Mutating a Nanobody Against an XRE Family Transcriptional Regulator

The target, an XRE family transcriptional regulator from Bacteroidota, or possibly one domain of it: MPKQSSLLGTALRQQRESKKLLLRQVAAAIEVDTAFISKVERGEKRASKEQLRKLATVLDLTEPFLSKLWLADKLIETIKGEDQASEALKLAAKQLKQTI

The starting nanobody (VHH): EVQLLESGGGLVQPGGSLRLSCAASGRIFDIDYSAWFRQAPGKERELVSEIEDSGSTKYADSVKGRFTISRDNSKNTLYLQMNSLKPEDTAVYYCNAFALAGGEWGLYWGQGTLVTVSS

Computed backbone of the complex, before any changes:
Amino acid sequence: MPKQSSLLGTALRQQRESKKLLLRQVAAAIEVDTAFISKVERGEKRASKEQLRKLATVLDLTEPFLSKLWLADKLIETIKGEDQASEALKLAAKQLKQTI
Amino acid sequence: EVQLLESGGGLVQPGGSLRLSCAASGRIFDIDYSAWFRQAPGKERELVSEIEDSGSTKYADSVKGRFTISRDNSKNTLYLQMNSLKPEDTAVYYCNAFALAGGEWGLYWGQGTLVTVSS
Repeated sequence: MPKQSSLLGTALRQQRESKKLLLRQVAAAIEVDTAFISKVERGEKRASKEQLRKLATVLDLTEPFLSKLWLADKLIETIKGEDQASEALKLAAKQLKQTI
Repeated sequence: EVQLLESGGGLVQPGGSLRLSCAASGRIFDIDYSAWFRQAPGKERELVSEIEDSGSTKYADSVKGRFTISRDNSKNTLYLQMNSLKPEDTAVYYCNAFALAGGEWGLYWGQGTLVTVSS
């Protein structure tokens, strides 16, 4: 249930549909099977970083944008349902600024 | 329903300037990412510039120093200031945004505005 609201998957599906591309066409372009693209779009599988680069090219999006959504999905999955999720994210953001 | 509408395109001589606008209609609660893309005749659509929610910007090498992306959050409007225009800047320019509307994040595209740079 929770994985069906993927930020990355939503953006990929919407862009693919706006370009009138089939799942099979995208799968062929990035050399994966059609079921994999379908699962990524539904948030049931996580694409690799290299696959994000290829998806950006075929869908006329940018790799940094897709990577941000990919990371956001991963973070949400990790902290979803945790009482301290919001506070942990705030602390992580502070720490990240300190180590840059 | 959220719709993006570009304006400000037109015919301009080389060396001229144009300012493109992209207005969002409908109720938008938040915008995470905004960008301008362009598509010249016979070419694939390419990124021109993008702006993150933080205000961080990125530009295609071909437009650096000539184009400036900006956003007015109070009006939910994205801008592209295009200076020192060249014939190779001729293209249809598209507005793109990843936005929260109706409780869901979604990717939106405008219909495009034509920019022609010619003598």

The site lay mainly on the target's helices, at L7, T10, A11, Q14, Q15, S18 and K19 and at P64, F65, K68 and L69, with loop residues Q4, D60, L61 and T62 alongside. Residues are numbered sequentially along each chain, not by an antibody scheme. All structures here were modeled, so every effect on binding is a prediction, not a measurement.

At the start, the nanobody's CDR3 laid F98, W105 and L107 against the site. Its D32 and E52 formed salt bridges with target K68, and its E50 hydrogen-bonded to target T62. Each variant was made from the best design so far, the incumbent, and compared with it.

The first mutation was F to R at position 98 in CDR3, where the phenylalanine packed against target L7, F65 and L69. The variant scored far below the starting design and could not be placed on the target with confidence. These neighbors are all hydrophobic, so the arginine's charge probably had nothing to compensate it for leaving water.

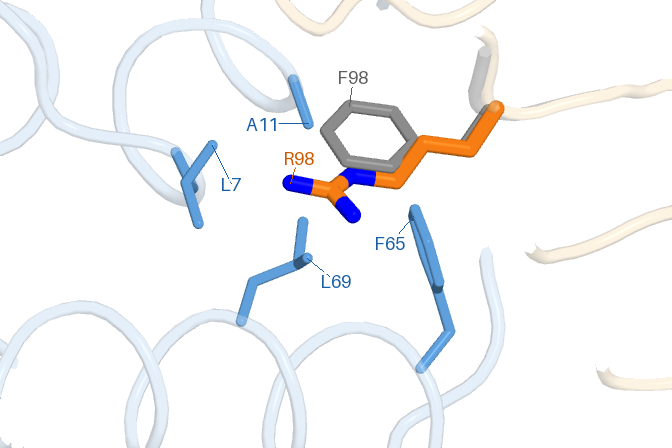
F to R at position 98, laid onto the earlier pose near target L7, A11, F65 and L69, with the old side chain gray, the new one orange and target residues blue. Only one of the repeated predictions is pictured each time, with dashes for its possible hydrogen bonds; the description keeps to bonds found in a majority of the models.

Also in CDR3, L was changed to Q at position 107. The leucine rested on target Q15, L61 and F65, and its backbone hydrogen-bonded to Q14. Predicted affinity fell. Glutamine kept that bond, packed on Q14 and added a hydrogen bond to the backbone of A11, but gave up the leucine's packing. The new polar contact apparently did not repay the lost hydrophobic ones.

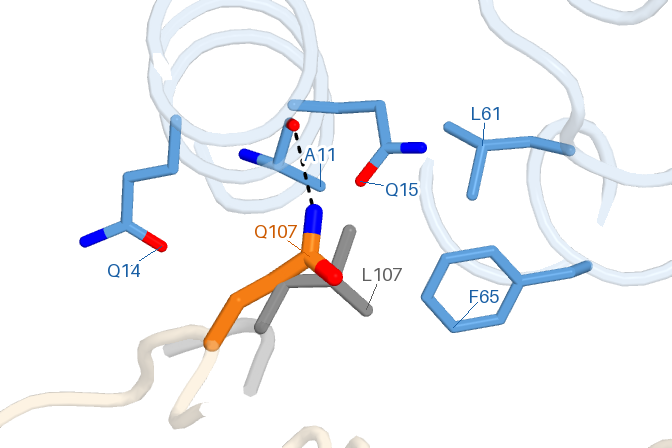
L to Q at position 107, with target A11, Q14, Q15, L61 and F65.

The same leucine, lying against target Q15, L61 and F65, was next replaced in the mutation L to M at position 107. This variant was predicted to bind more tightly and became the incumbent. Methionine packed on A11, Q14 and F65 and preserved the backbone bond to Q14, while the nanobody's E50 gained packing on target T62. A nonpolar, unbranched side chain may follow this surface better than leucine can.

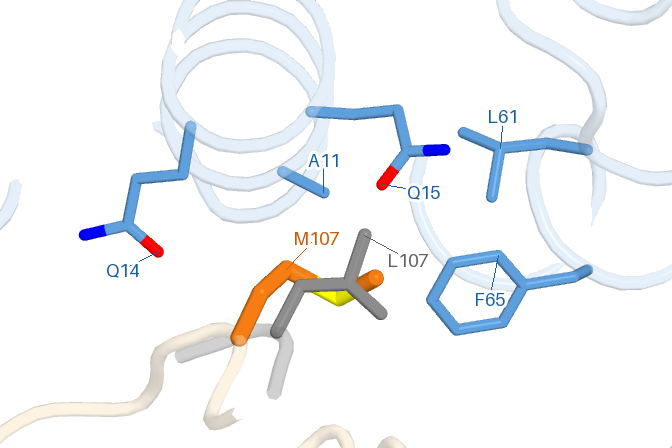
L to M at position 107, with target A11, Q14, Q15, L61 and F65.

M to R at position 107 exchanged that methionine, with its contacts to target A11, Q14 and F65, for another long side chain. The result was a large predicted loss, with no reliable binding pose. Length and flexibility were evidently not enough, and a charged tip probably sat poorly beside A11 and F65.

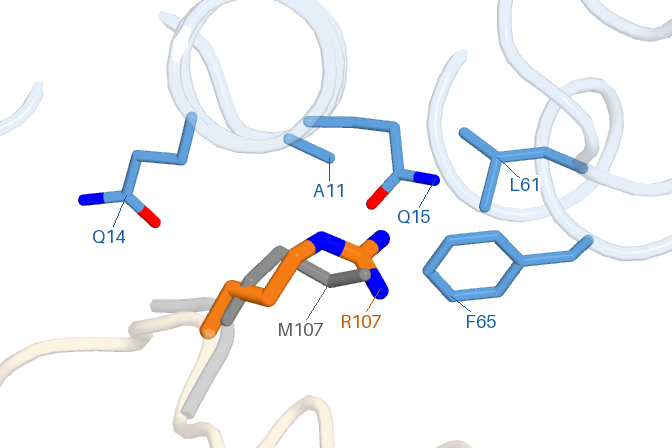
M to R at position 107, overlaid on the earlier pose with target A11, Q14, Q15, L61 and F65.

In CDR1, D to Q at position 32 altered a residue that formed a salt bridge with target K68. The variant scored below the incumbent. Glutamine bonded to K68 only through its backbone. The nanobody's D53 took up a salt bridge to that lysine, but its E52 lost one, and its F98 lost contact with target L7. Removing the charge seems to have unsettled more than the immediate pairing.

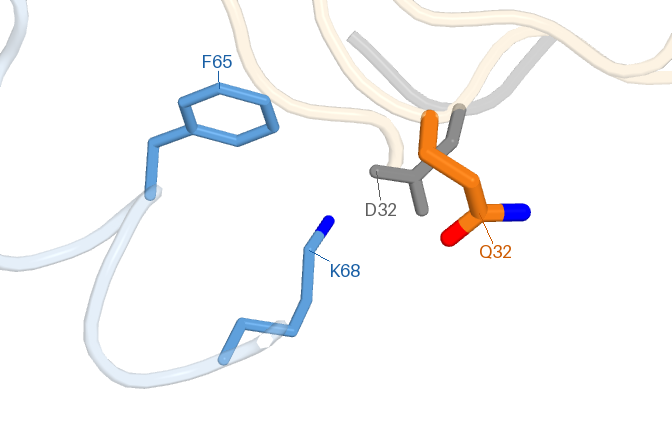
D to Q at position 32, with target F65 and K68.

Next door, Y to E at position 33 replaced a tyrosine that packed on target F65. Binding was predicted to be weaker. The glutamate still touched F65 and formed a salt bridge with K68, but the nanobody's E52 lost its own bridge to K68. With D32 and E52 already serving that lysine, another acid may simply have competed with them.

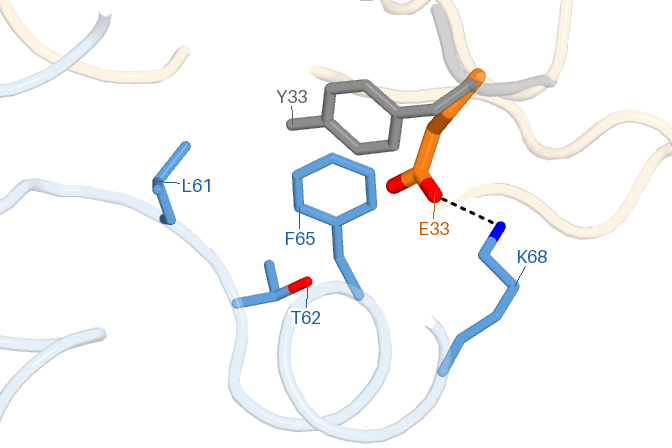
Y to E at position 33, with target L61, T62, F65 and K68.

G to R at position 106 added a side chain where a CDR3 glycine only grazed target T10 and Q14. This gave a predicted loss, although the arginine packed on Q14 and the nanobody's E104 gained contact with target Q4. The contacts did not explain the result. Glycine allows backbone shapes that other residues resist, and the loop may have relied on that freedom.

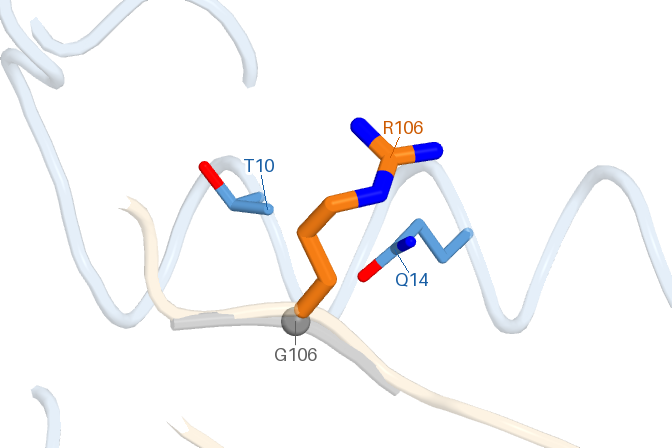
G to R at position 106, with target T10 and Q14.

D to E at position 32 lengthened the acid paired with target K68 by one methylene group. Predicted affinity dropped. Glutamate retained the salt bridge and added a backbone hydrogen bond to K68, yet the nanobody's F98 again came away from target L7. Charge alone was therefore insufficient, and aspartate's shorter reach may have held the nanobody in a better position.

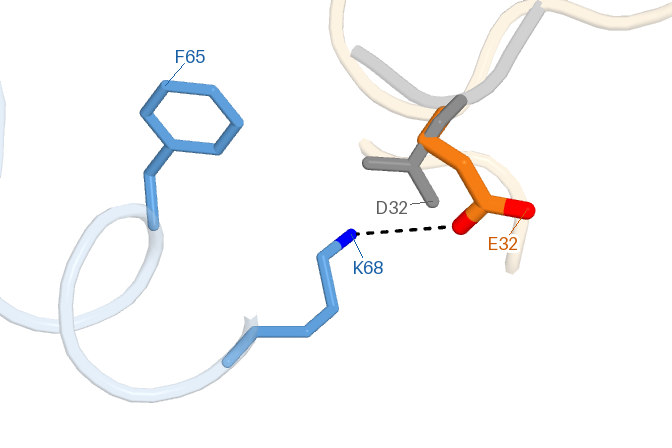
D to E at position 32, with target F65 and K68.

With M to H at position 107, a ring took the place of the methionine that lay on target A11, Q14 and F65. The variant scored far below the incumbent, and its position on the target was uncertain. Histidine is polar and less pliable than methionine. Together with glutamine and arginine, it suggested that this spot favored a nonpolar side chain.

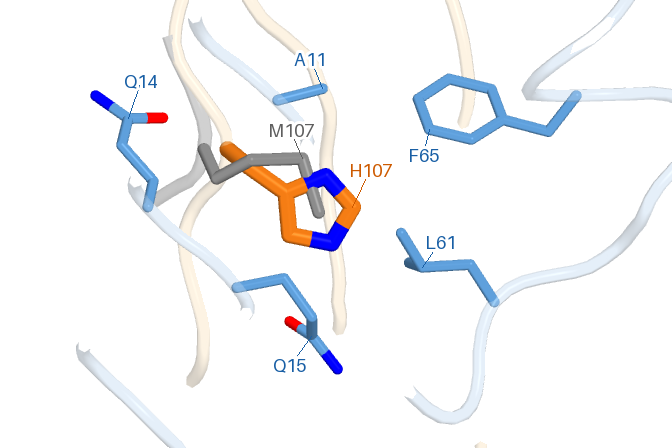
M to H at position 107, with target A11, Q14, Q15, L61 and F65.

W to N at position 105 changed a CDR3 tryptophan that packed on target L7 and, in the incumbent, hydrogen-bonded through its backbone to Q4. Predicted affinity fell sharply, and no dependable pose emerged. Asparagine has the same backbone groups, so the likelier cause was the loss of a broad ring covering L7.

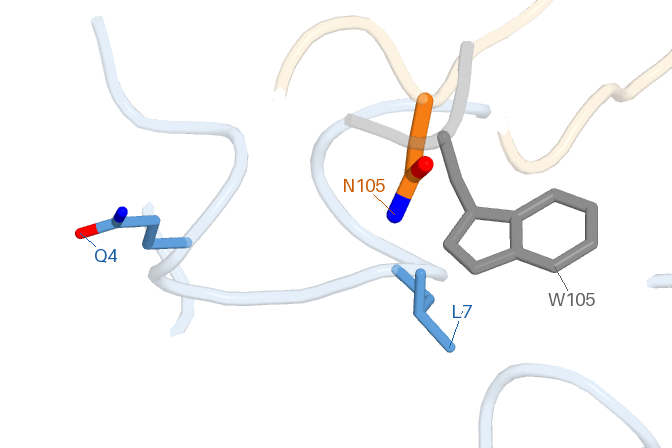
W to N at position 105, with target Q4 and L7.

D to Y at position 32 put an aromatic residue in place of the aspartate bridging to target K68. The variant was predicted to bind more weakly. Tyrosine packed on F65 and K68 but could not form a salt bridge, and the added packing seemed a poor exchange. Aspartate had now been preferred to an amide, a longer acid and a ring.

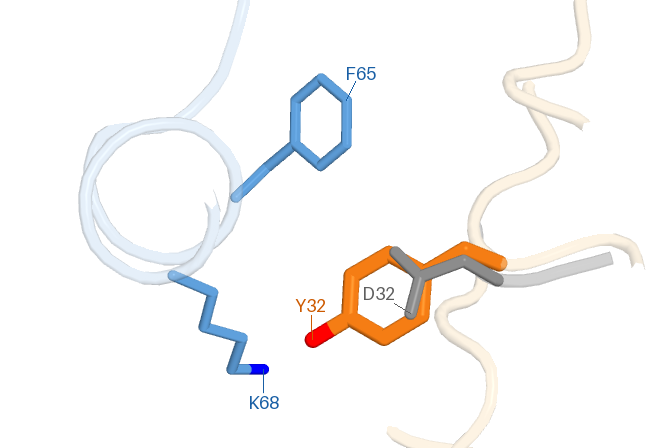
D to Y at position 32, with target F65 and K68.

F to V at position 98 shortened a side chain that, in the incumbent, contacted target L7, A11, F65 and L69. A large predicted loss followed, and the model offered no trustworthy arrangement of the complex. Valine is hydrophobic but probably too small to span this patch, which appeared to need bulk as well as nonpolar character.

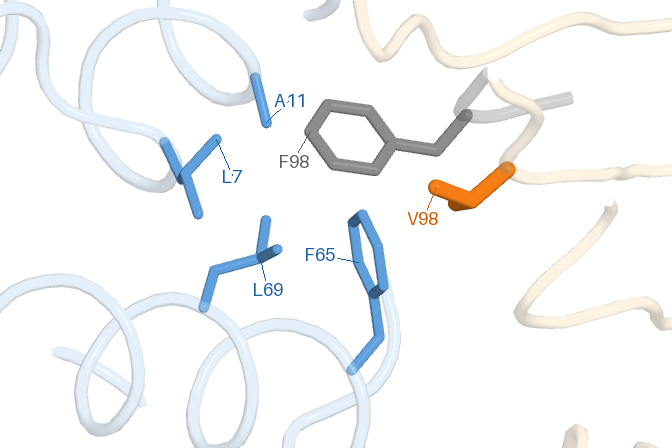
F to V at position 98, with target L7, A11, F65 and L69.

In CDR2, K to Y at position 58 replaced a lysine that made only glancing contact with target T62. The variant scored above the incumbent and succeeded it, carrying both M107 and Y58. The tyrosine packed on T62. A flat ring likely offered the threonine a firmer surface than a mobile, charged lysine had.

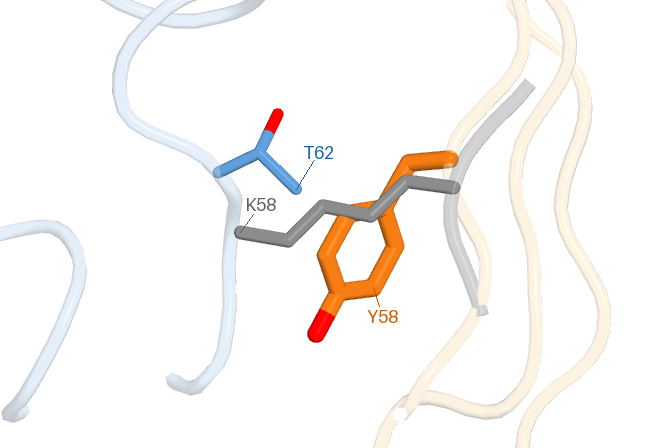
K to Y at position 58, with target T62.

E to D at position 104 shortened a CDR3 acid that had no consistent contact with the target. Predicted affinity was essentially unchanged, and E104 stayed. The aspartate brushed target K3 and Q4, and the nanobody's W105 regained its backbone bond to Q4, which was absent from this incumbent. Such peripheral contacts appeared to count for little.

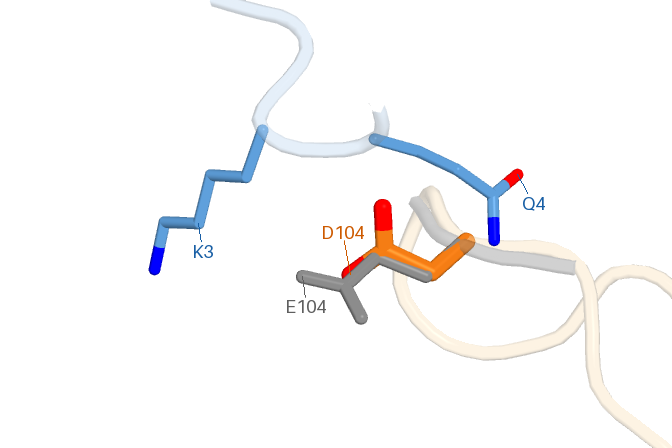
E to D at position 104, with target K3 and Q4.

Y to W at position 58 enlarged the ring resting on target T62. The variant scored level with the incumbent, so tyrosine was retained. Tryptophan packed on the same threonine and found no new partner. Either ring was presumably large enough to cover so small a residue.

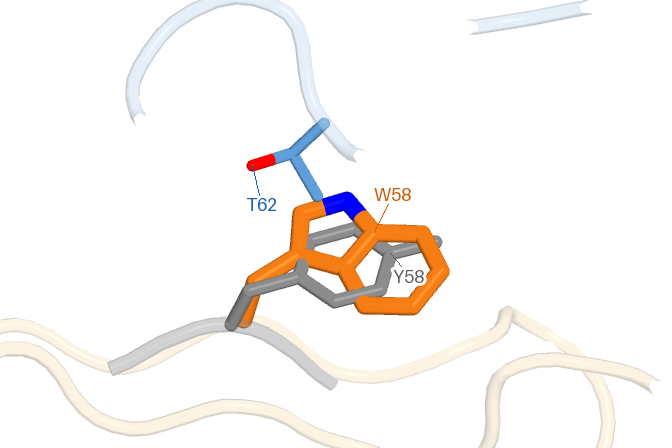
Y to W at position 58, with target T62.

Y to R at position 33 placed a basic residue where the CDR1 tyrosine met target F65. This brought a predicted gain, and the new incumbent carried R33, Y58 and M107. Arginine also packed on F65, and the backbone bond from the nanobody's W105 to target Q4 returned, though that bond had brought no benefit with D104. Since glutamate here had been a loss, charge may have mattered. Arginine can lie against an aromatic ring and might also balance the nanobody's own acids around K68, but the contacts did not establish the cause.

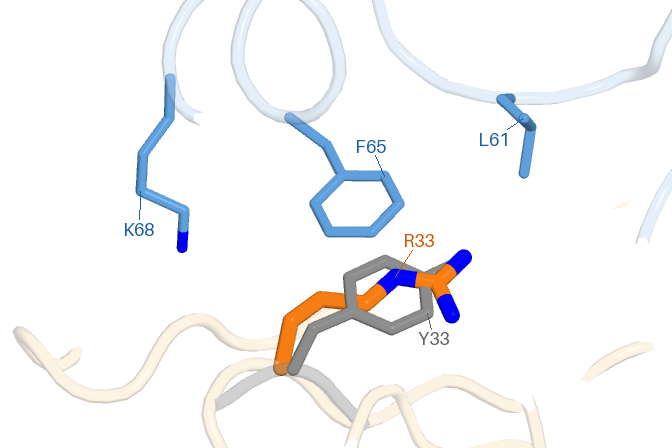
Y to R at position 33, with target L61, F65 and K68.

W to Y at position 105 substituted a smaller ring for the tryptophan that covered target L7 and bonded through its backbone to Q4. There was no clear change in predicted affinity, and W105 remained. Tyrosine still packed on L7, although the bond to Q4 disappeared and the nanobody's M107 lost contact with target A11 and F65. Set beside the asparagine variant, this suggested that a ring on L7 mattered more than which ring it was.

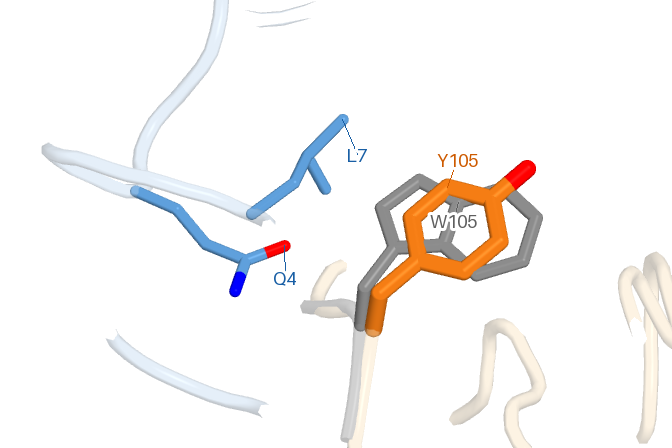
W to Y at position 105, with target Q4 and L7.

F to V at position 98 was then tested in the incumbent bearing R33 and Y58, where the phenylalanine still touched target L7, A11, F65 and L69. The variant was predicted to bind more weakly, though the loss was smaller than before. Valine reached only F65, and the nanobody's M107 traded contact with target A11 for Q15. R33 and Y58 may have cushioned the loss, but their contributions were not separated.

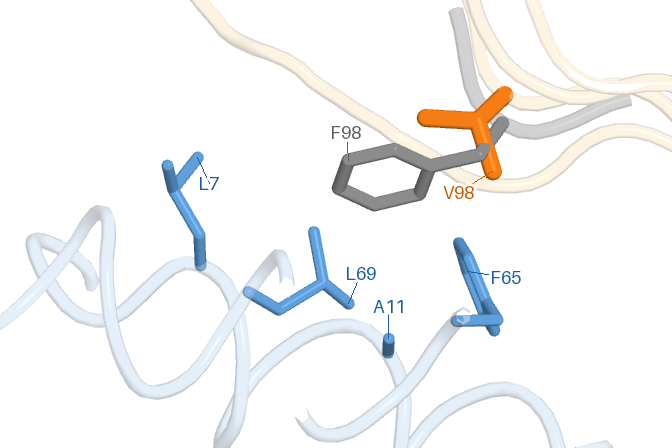
F to V at position 98, with target L7, A11, F65 and L69.

The best design overall combined L to M at position 107, K to Y at position 58 and Y to R at position 33. It scored far above the start, and its interface was modeled with confidence. Its framework also took part, with R45 and W109 against target S18 and the backbone of L47 hydrogen-bonded to target D60.

The final sequence: EVQLLESGGGLVQPGGSLRLSCAASGRIFDIDRSAWFRQAPGKERELVSEIEDSGSTYYADSVKGRFTISRDNSKNTLYLQMNSLKPEDTAVYYCNAFALAGGEWGMYWGQGTLVTVSS

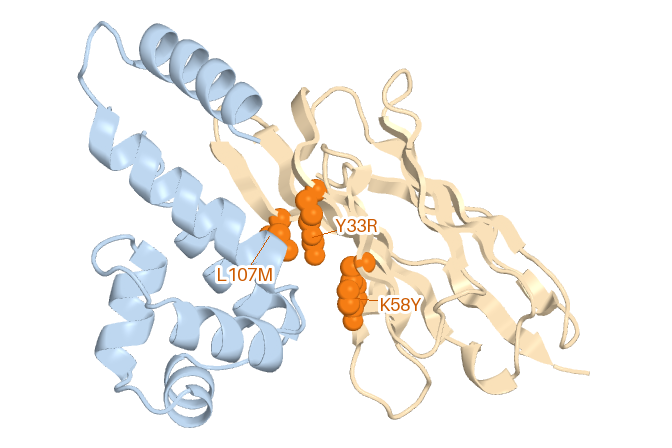
The final complex, with the target pale blue, the nanobody pale orange and side chains that differ from the start as orange spheres.

The predictions favored a binder that covered the target's hydrophobic patch at L7, A11, F65 and L69. That called for a bulky phenylalanine at nanobody position 98, tryptophan or tyrosine at 105, and a nonpolar residue at 107, preferably methionine. Around the patch, target K68 was best met by the short acid D32, alongside E52, and target F65 by arginine at 33. Target T62 favored an aromatic ring at 58, in addition to its hydrogen bond with E50.

The changes to avoid were a small or charged residue at 98, a polar or charged one at 107, a small polar one at 105, arginine in place of G106, another acid at 33, and glutamine, glutamate or tyrosine at 32. In these models, a new hydrogen bond or salt bridge was of little use when it displaced an existing partner or cost hydrophobic packing.